Client: The target is a flavin reductase like domain-containing protein from Pseudomonadota.

Target sequence: MPTIDSQNLRKTLGAFTTGVTVITTVDPQGRRFGVTANSFSSVSLDPPLVLWSQASTSRSHPAFRDTERFVVNILAVDQIHVSDRFARSGDDKFSGVEIDEGLGGLPIIRGASAFLECRKIATYPGGDHVVFLGQVENLFRGERPPLAFRDGKYLTRLAHDLAEA

Starting minibinder: SEEEDEKEFVYIPKEKFEGFAEEMRQKIKENEGLLHNQHISQLAVVLLGMLKEFQQKVDPGNKVKITLYEFKILKAITDAYIEEVEAQ

This is the structural model for those sequences.
């Protein structure tokens, strides 16, 4: 079986335009966690299922593994700074980020294009990532256009409009 | 409802479930060239994991015993995987 080069795989995957999400949760001690992900996908409308994947080595992985809920915050085109903040390792990612409290006290990123409040049904290991399966319990679709990502770059509003053509 | 579906069970003869599981594993293997597609890869991971998990839930009557909710989830994941692969 031929070996797939990781760099070539990553480059090839980059051709696929994705949305940008910040996945959030809160632990029993009230500590907030968030991670930027472009691995969000829908699964089913009825039952209402979504999924996303996280590297098992991510610092926030234990938090998402051990909590019962997560929020998928679909970022808006003007929220690149939010995306960058939750993509980095570090403490205090929520400082200076406006949030609302959702079901179970989970952080919802204010100003997002949309959000989905999910119950974690199950997780499955997939190589160096874990896939999280969620059932949507509440949702919101706002007016702001979503942030898009392709080839390692965020698409600006103008470029986003042209790419949709 | 989910609550009602968690109270009801589906009983599937063990051999029938194992046949379905093998069919899906074979389909995933036949389509391994599509696993570079993130969504297909994620669905395959979930499908394989659910099949492995549910195969362990055999009751004394030699049947896989899962809740109606679990059955609906398995159907939804299976349908999503097949649909995505066929759209290629």
């Amino acid at each position: 079986m031929p070996t797939i080069d990781s760099q070539n795989l990553r480059k090839t995957l980059g051709a696929f335009t994705t949305g940008v999400t910040v996945i959030t949760t809160v632990d029993p001690q009230g500590r907030r966690f968030g991670v930027t992900a472009n691995s969000f996908s829908s699964v089913s409308l009825d039952p209402p299922l979504v999924l996303w994947s996280q590297a098992s080595t991510s610092r926030s992985h234990p938090a998402f593994r051990d909590t019962e809920r997560f929020v998928v915050n679909i970022l808006a085109v003007d929220q690149i700074h939010v995306s960058d903040r939750f993509a980095r390792s570090g403490d205090d990612k929520f400082s200076g980020v406006e949030i609302d409290e959702g079901l179970g006290g989970l952080p919802i990123i204010r100003g997002a294009s949309a959000f989905l409040e999910c119950r974690k049904i199950a997780t499955y290991p997939g190589g160096d990532h874990v896939v999280f399966l969620g059932q949507v319990e509440n949702l919101f679709r706002g007016e702001r256009p979503p942030l898009a990502f392709r080839d390692g770059k965020y698409l600006t509003r103008l470029a986003h409009d042209l790419a949709e053509a | 409802s989910e609550e009602e579906d968690e109270k009801e069970f589906v009983y599937i003869p063990k051999e029938k479930f194992e046949g379905f599981a093998e069919e899906m594993r074979q389909k995933i293997k036949e389509n391994e060239g599509l696993l570079h597609n993130q969504h297909i890869s994620q669905l395959a991971v979930v499908l394989l994991g659910m099949l492995k998990e549910f195969q362990q839930k055999v009751d004394p009557g030699n049947k896989v015993k899962i809740t109606l909710y679990e059955f609906k989830i398995l159907k939804a994941i299976t349908d999503a995987y097949i649909e995505e692969v066929e759209a290629q």

Consultant: Every structure and binding outcome here is a computational estimate, and none has been measured.

Client: Does the E2R mutant retain less predicted affinity than the starting design, our first reference?

Consultant: No, about the same, so the reference stays. In the binder's first helix, E2 forms a salt bridge with target R119 and a hydrogen bond to target Q135. Arginine gives up both and puts like charges together, while binder Y69 loses its hydrogen bond to R119. These contacts appear to be dispensable.

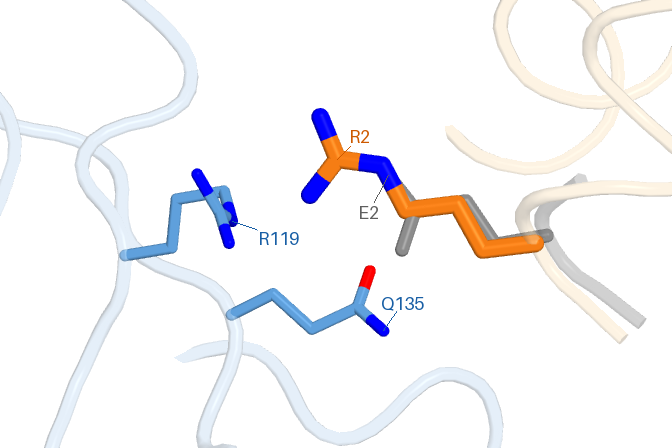
E2R beside target R119 and Q135, with the old side chain gray, the new one orange and target residues blue. Dashes in these pictures mark polar contacts in a single prediction; a bond that most other predictions lack is treated as absent in the text.

Client: Is Q38N a neutral change for binding?

Consultant: No, it's predicted to be detrimental. Q38, in binder helix 3, rests against target loop residue S39. Asparagine, one carbon shorter, only grazes target L13. Binder I73 gains contact with target I121, but binder Q42 loses target V131. Glutamine's reach probably matters here.

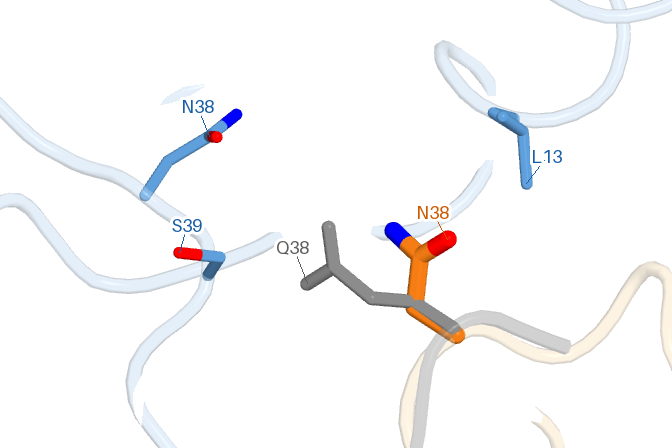
Q38N with target L13, N38 and S39.

Client: Could Q42V cost the binder some grip?

Consultant: Yes, the modelled grip loosens sharply. Q42, in helix 3, hydrogen-bonds to the target's S39 backbone and S53 while lying against its L51 and V131. Valine's short side chain cannot form such bonds, a plausible cause, though the mutant has no reliable placement to inspect.

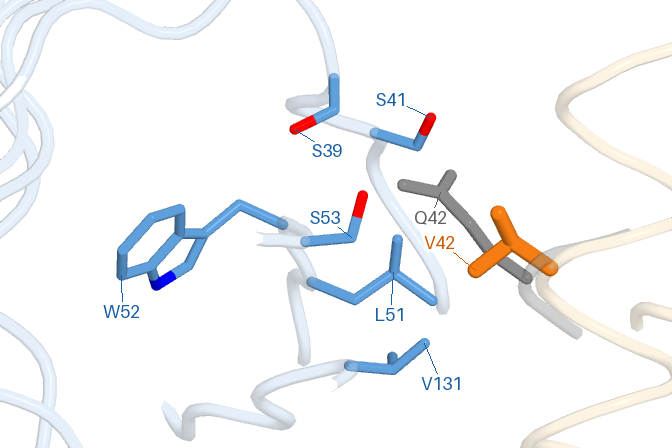
Q42V with target S39, L51, S53 and V131.

Client: Does the Y69R mutant retain less affinity than the reference?

Consultant: Yes, far less is predicted. Y69, in binder helix 4, hydrogen-bonds to target R119 and Q135 and leans on the latter. No dependable bound arrangement emerges with arginine. Losing the ring and bringing a positive charge toward R119 could both contribute.

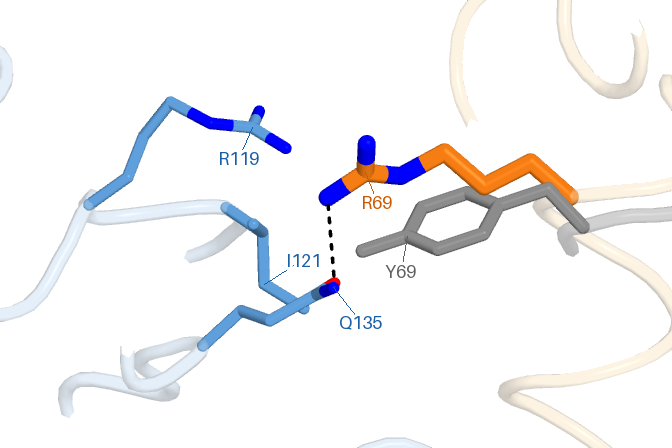
Y69R with target R119, I121 and Q135.

Client: Is Q42F neutral as far as binding goes?

Consultant: No, it's computed to be highly detrimental, and how the mutant docks is uncertain. Phenylalanine offers ample hydrophobic surface but none of glutamine's side-chain hydrogen bonds. With both a small and a large nonpolar residue faring badly, the amide looks important.

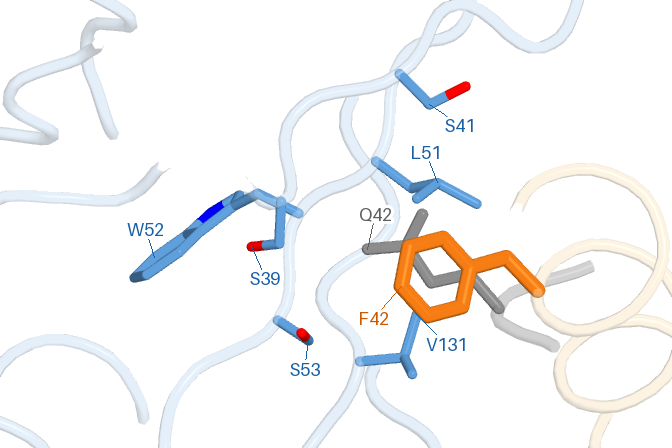
Q42F with target S39, L51, S53 and V131.

Client: Could A76M weaken the binder's hold?

Consultant: Yes, the predicted hold is much weaker. A76, in helix 4, sits against P47 in a target loop. Methionine may be too long for that close approach, although without a trustworthy model of the complex, crowding is only an inference.

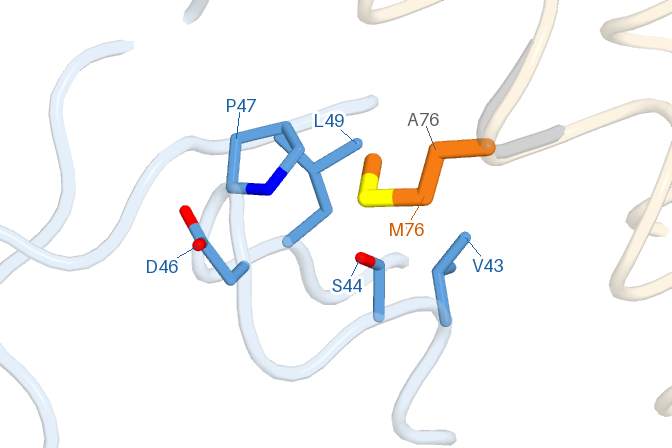
A76M laid onto the reference's pose, with target V43, P47 and L49.

Client: Does G49A leave less affinity than the reference has?

Consultant: Yes, far less in the predictions, with no convincing binding mode. G49, in helix 3, only brushes target Y124. Having no side chain may be what lets the helix lie close to that ring, so even a methyl group could intrude.

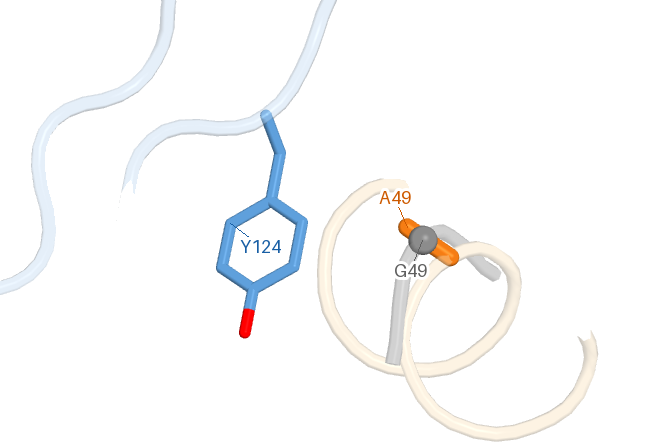
G49A with target Y124.

Client: Is M50F a neutral change?

Consultant: No, it's expected to harm binding. M50, in helix 3, touches target Y124. Phenylalanine keeps that contact and adds target A122 and L133, while binder I73 picks up target I121. These gains don't explain the decline; perhaps flexible methionine fits the surface better than a rigid ring.

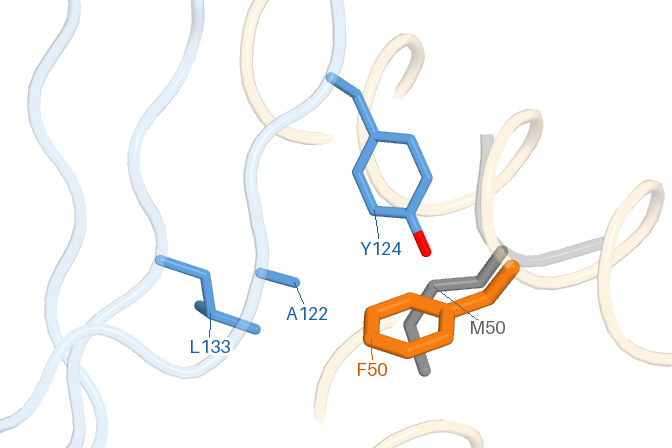
M50F with target A122, Y124 and L133.

Client: Could E6K cost the binder some of its grip?

Consultant: No, the predicted grip tightens, and this mutant becomes the reference. E6, in helix 1, has no consistent partner on the target. Lysine lands near target R119, a like charge, while binder I73 gains target I121 and binder Y69 loses its hydrogen bond to R119. The contacts offer no clear reason for the improvement.

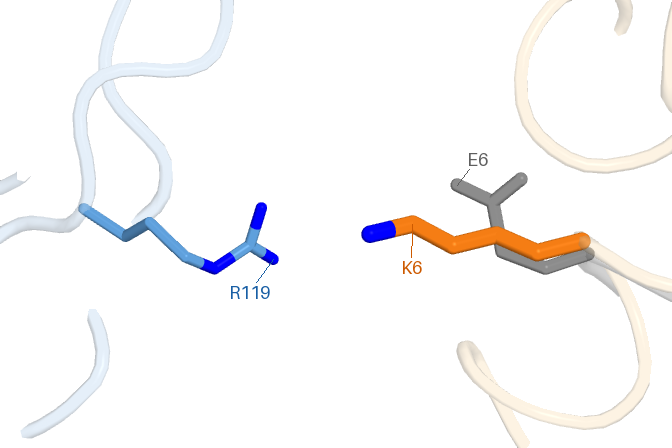
E6K with target R119.

Client: Does V46P retain less affinity than this new reference?

Consultant: Yes, computed affinity falls steeply. V46, in helix 3, nestles against target strand residues Y124 and V131. The proline mutant cannot be placed with confidence. Proline lacks the backbone hydrogen that helices rely on, so it probably distorts this one as well as disturbing the packing.

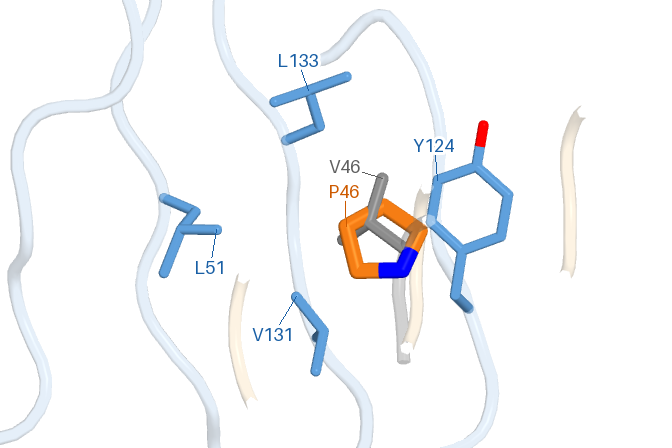
V46P with target L51, Y124, V131 and L133.

Client: Is H39K neutral for binding?

Consultant: No, it's predicted to be beneficial, and it joins E6K in the reference. H39, in helix 3, touches target S41 and hydrogen-bonds to both it and the target's S42 backbone. Lysine keeps the packing and the backbone bond, and target S41 now hydrogen-bonds to binder Q42 instead. That rearranged network may suit this serine-rich strand better.

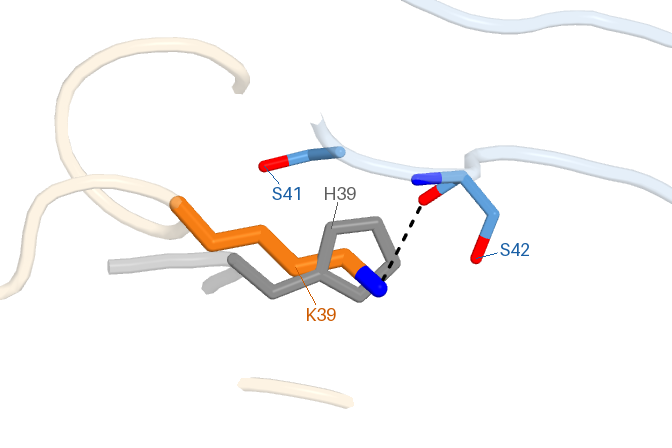
H39K with target S41 and S42.

Client: Could K39Q loosen the grip?

Consultant: Yes, the modelled grip loosens, so lysine stays. Glutamine makes the same kinds of contact with target S41 and S42, and binder A80 even gains target V43, so the contacts leave the loss unexplained. Lysine's charge or length may set it apart from both glutamine and histidine.

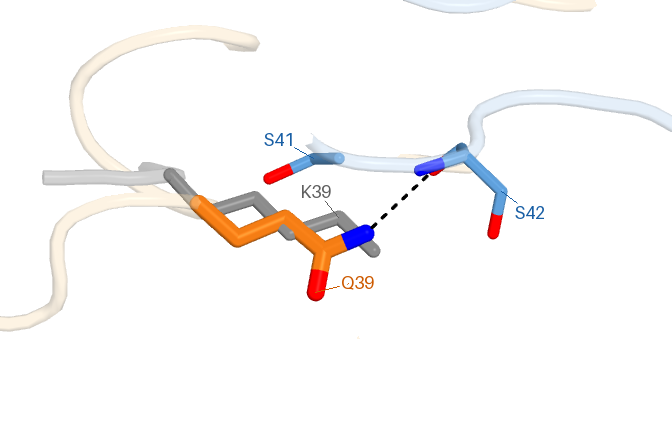
K39Q with target S41 and S42.

Client: Does the K72R mutant retain less affinity than the reference?

Consultant: No, predicted affinity is about the same, and the change isn't kept. K72, in helix 4, makes no lasting contact with the target. Arginine just skims target P47, while binder I73 loses target I121. Swapping one positive side chain for another seems to matter little at this margin.

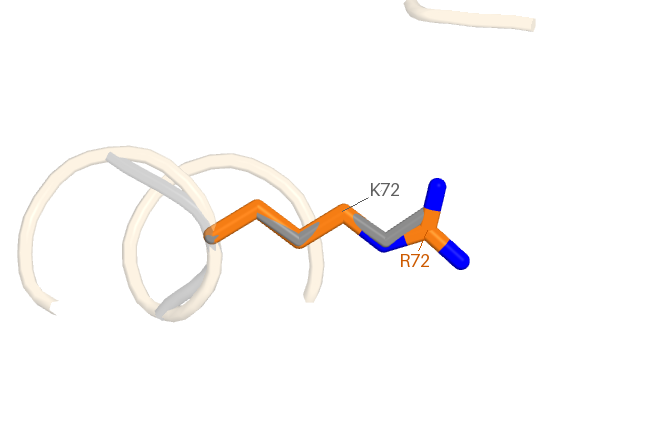
K72R, with no target residue near enough to draw.

Client: Is Q42L a neutral change?

Consultant: No, it's predicted to be severely detrimental. Leucine preserves glutamine's packing against target L51 and V131 but loses the hydrogen bonds to the target's S39 backbone, S41 and S53. Since the two are similar in size, this is the clearest sign that polar bonding matters here, consistent with the valine and phenylalanine mutants.

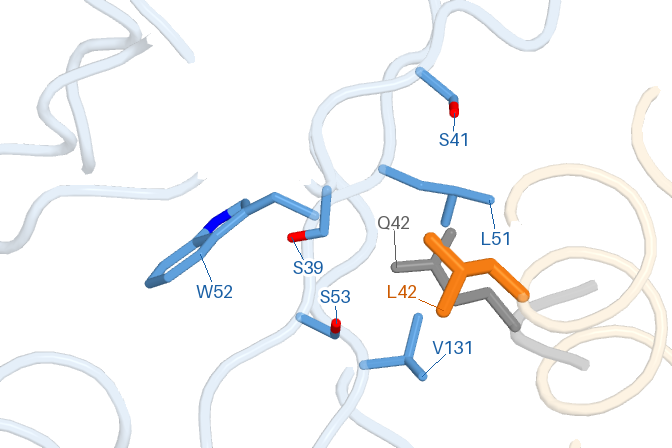
Q42L with target S39, S41, L51, S53 and V131.

Client: Could Y69I cost the binder some hold on the target?

Consultant: Yes, a great deal by the predictions. Tyrosine lies against target Q135 and hydrogen-bonds to it, with a bond to target R119 in some models. Isoleucine finds no stable contact. Binder E2 also loses both those partners, and binder K6 is no longer near R119. Taken with Y69R, this suggests a need for tyrosine's ring, its hydroxyl or both.

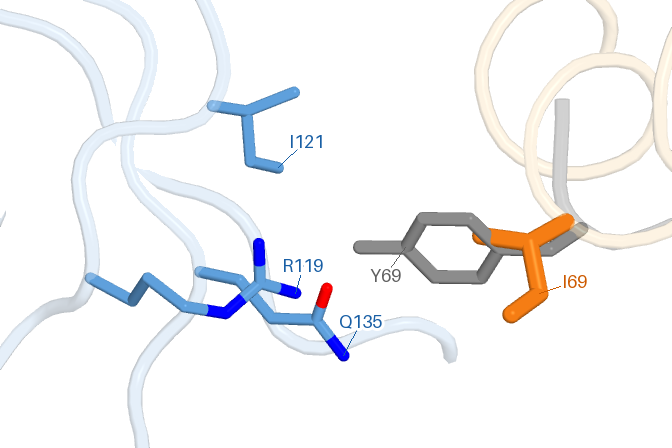
Y69I with target R119, I121 and Q135.

Client: Does V45I retain less affinity than the reference?

Consultant: No, computed affinity is roughly unchanged, and valine stays. At this helix 3 position, either residue covers target Y124, G126 and V131, so the extra carbon finds no new partner. Binder E53 loses its hydrogen bond to Y124 with no evident net cost.

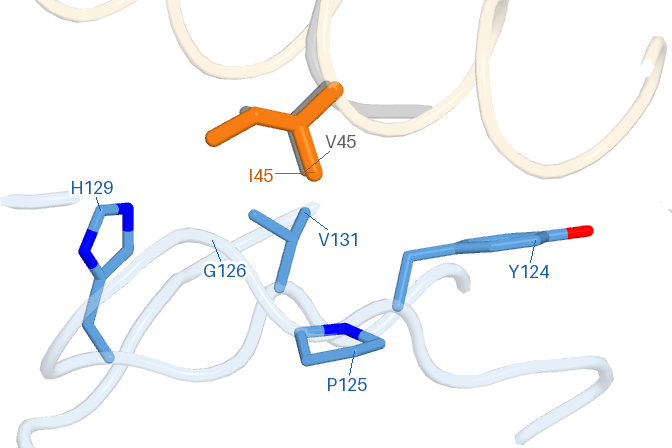
V45I with target Y124, G126 and V131.

Client: Is S41W on the binder neutral as far as binding goes?

Consultant: No, it's predicted to be beneficial, and the mutant becomes the reference. The binder's S41, in helix 3, has no persistent target contact, whereas tryptophan reaches target G126 and V131. Glycine leaves its backbone accessible to a broad ring, so tryptophan likely extends the hydrophobic patch formed by binder V45 and V46.

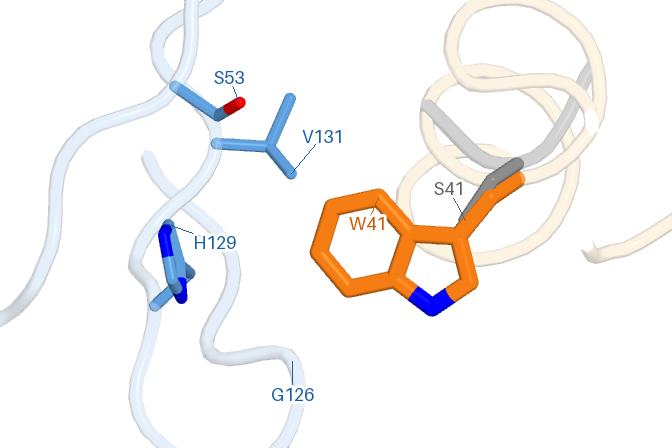
S41W with target S53, G126, H129 and V131.

Client: Which design comes out best overall?

Consultant: The one carrying E6K, H39K and S41W. Its predicted binding is far better than the starting design's, and its interface is modelled with confidence.

Final sequence: SEEEDKKEFVYIPKEKFEGFAEEMRQKIKENEGLLHNQKIWQLAVVLLGMLKEFQQKVDPGNKVKITLYEFKILKAITDAYIEEVEAQ

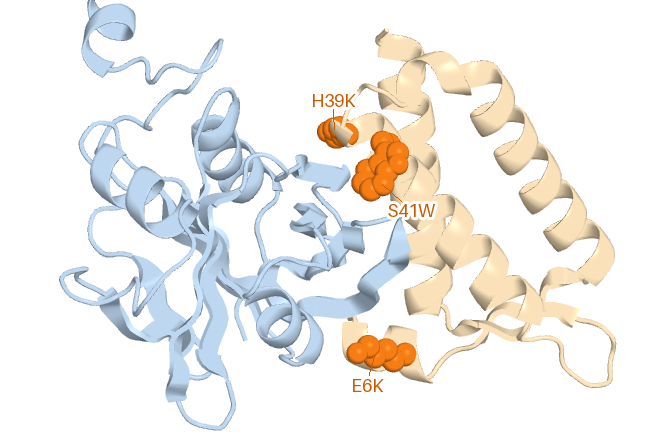
The final complex, with the target pale blue, the binder pale orange and the side chains from E6K, H39K and S41W as orange spheres.

Client: What does this target want from a binder?

Consultant: The predictions favor a helix 3 that meets the target's strands with both polar and hydrophobic groups. On the polar side, they favor glutamine at binder position 42, bonding to target S39, S41 and S53, with lysine at 39 and glutamine at 38. Over target Y124, G126 and V131, they favor tryptophan at binder position 41, valine or isoleucine at 45, valine at 46, glycine at 49 and methionine at 50.

In helix 4, they favor tyrosine at 69 against target Q135 and a small alanine at 76 against target P47. Binder positions 2 and 72 tolerate arginine, and lysine is preferred to glutamate at 6 for unclear reasons.

On the binder, they argue against nonpolar residues at 42, proline at 46, arginine or isoleucine at 69, a shorter side chain at 38, and extra bulk at 49, 50 or 76. Added size is favored at 41, where a small side chain leaves nearby target surface unused, but more contacts alone don't guarantee better predicted binding.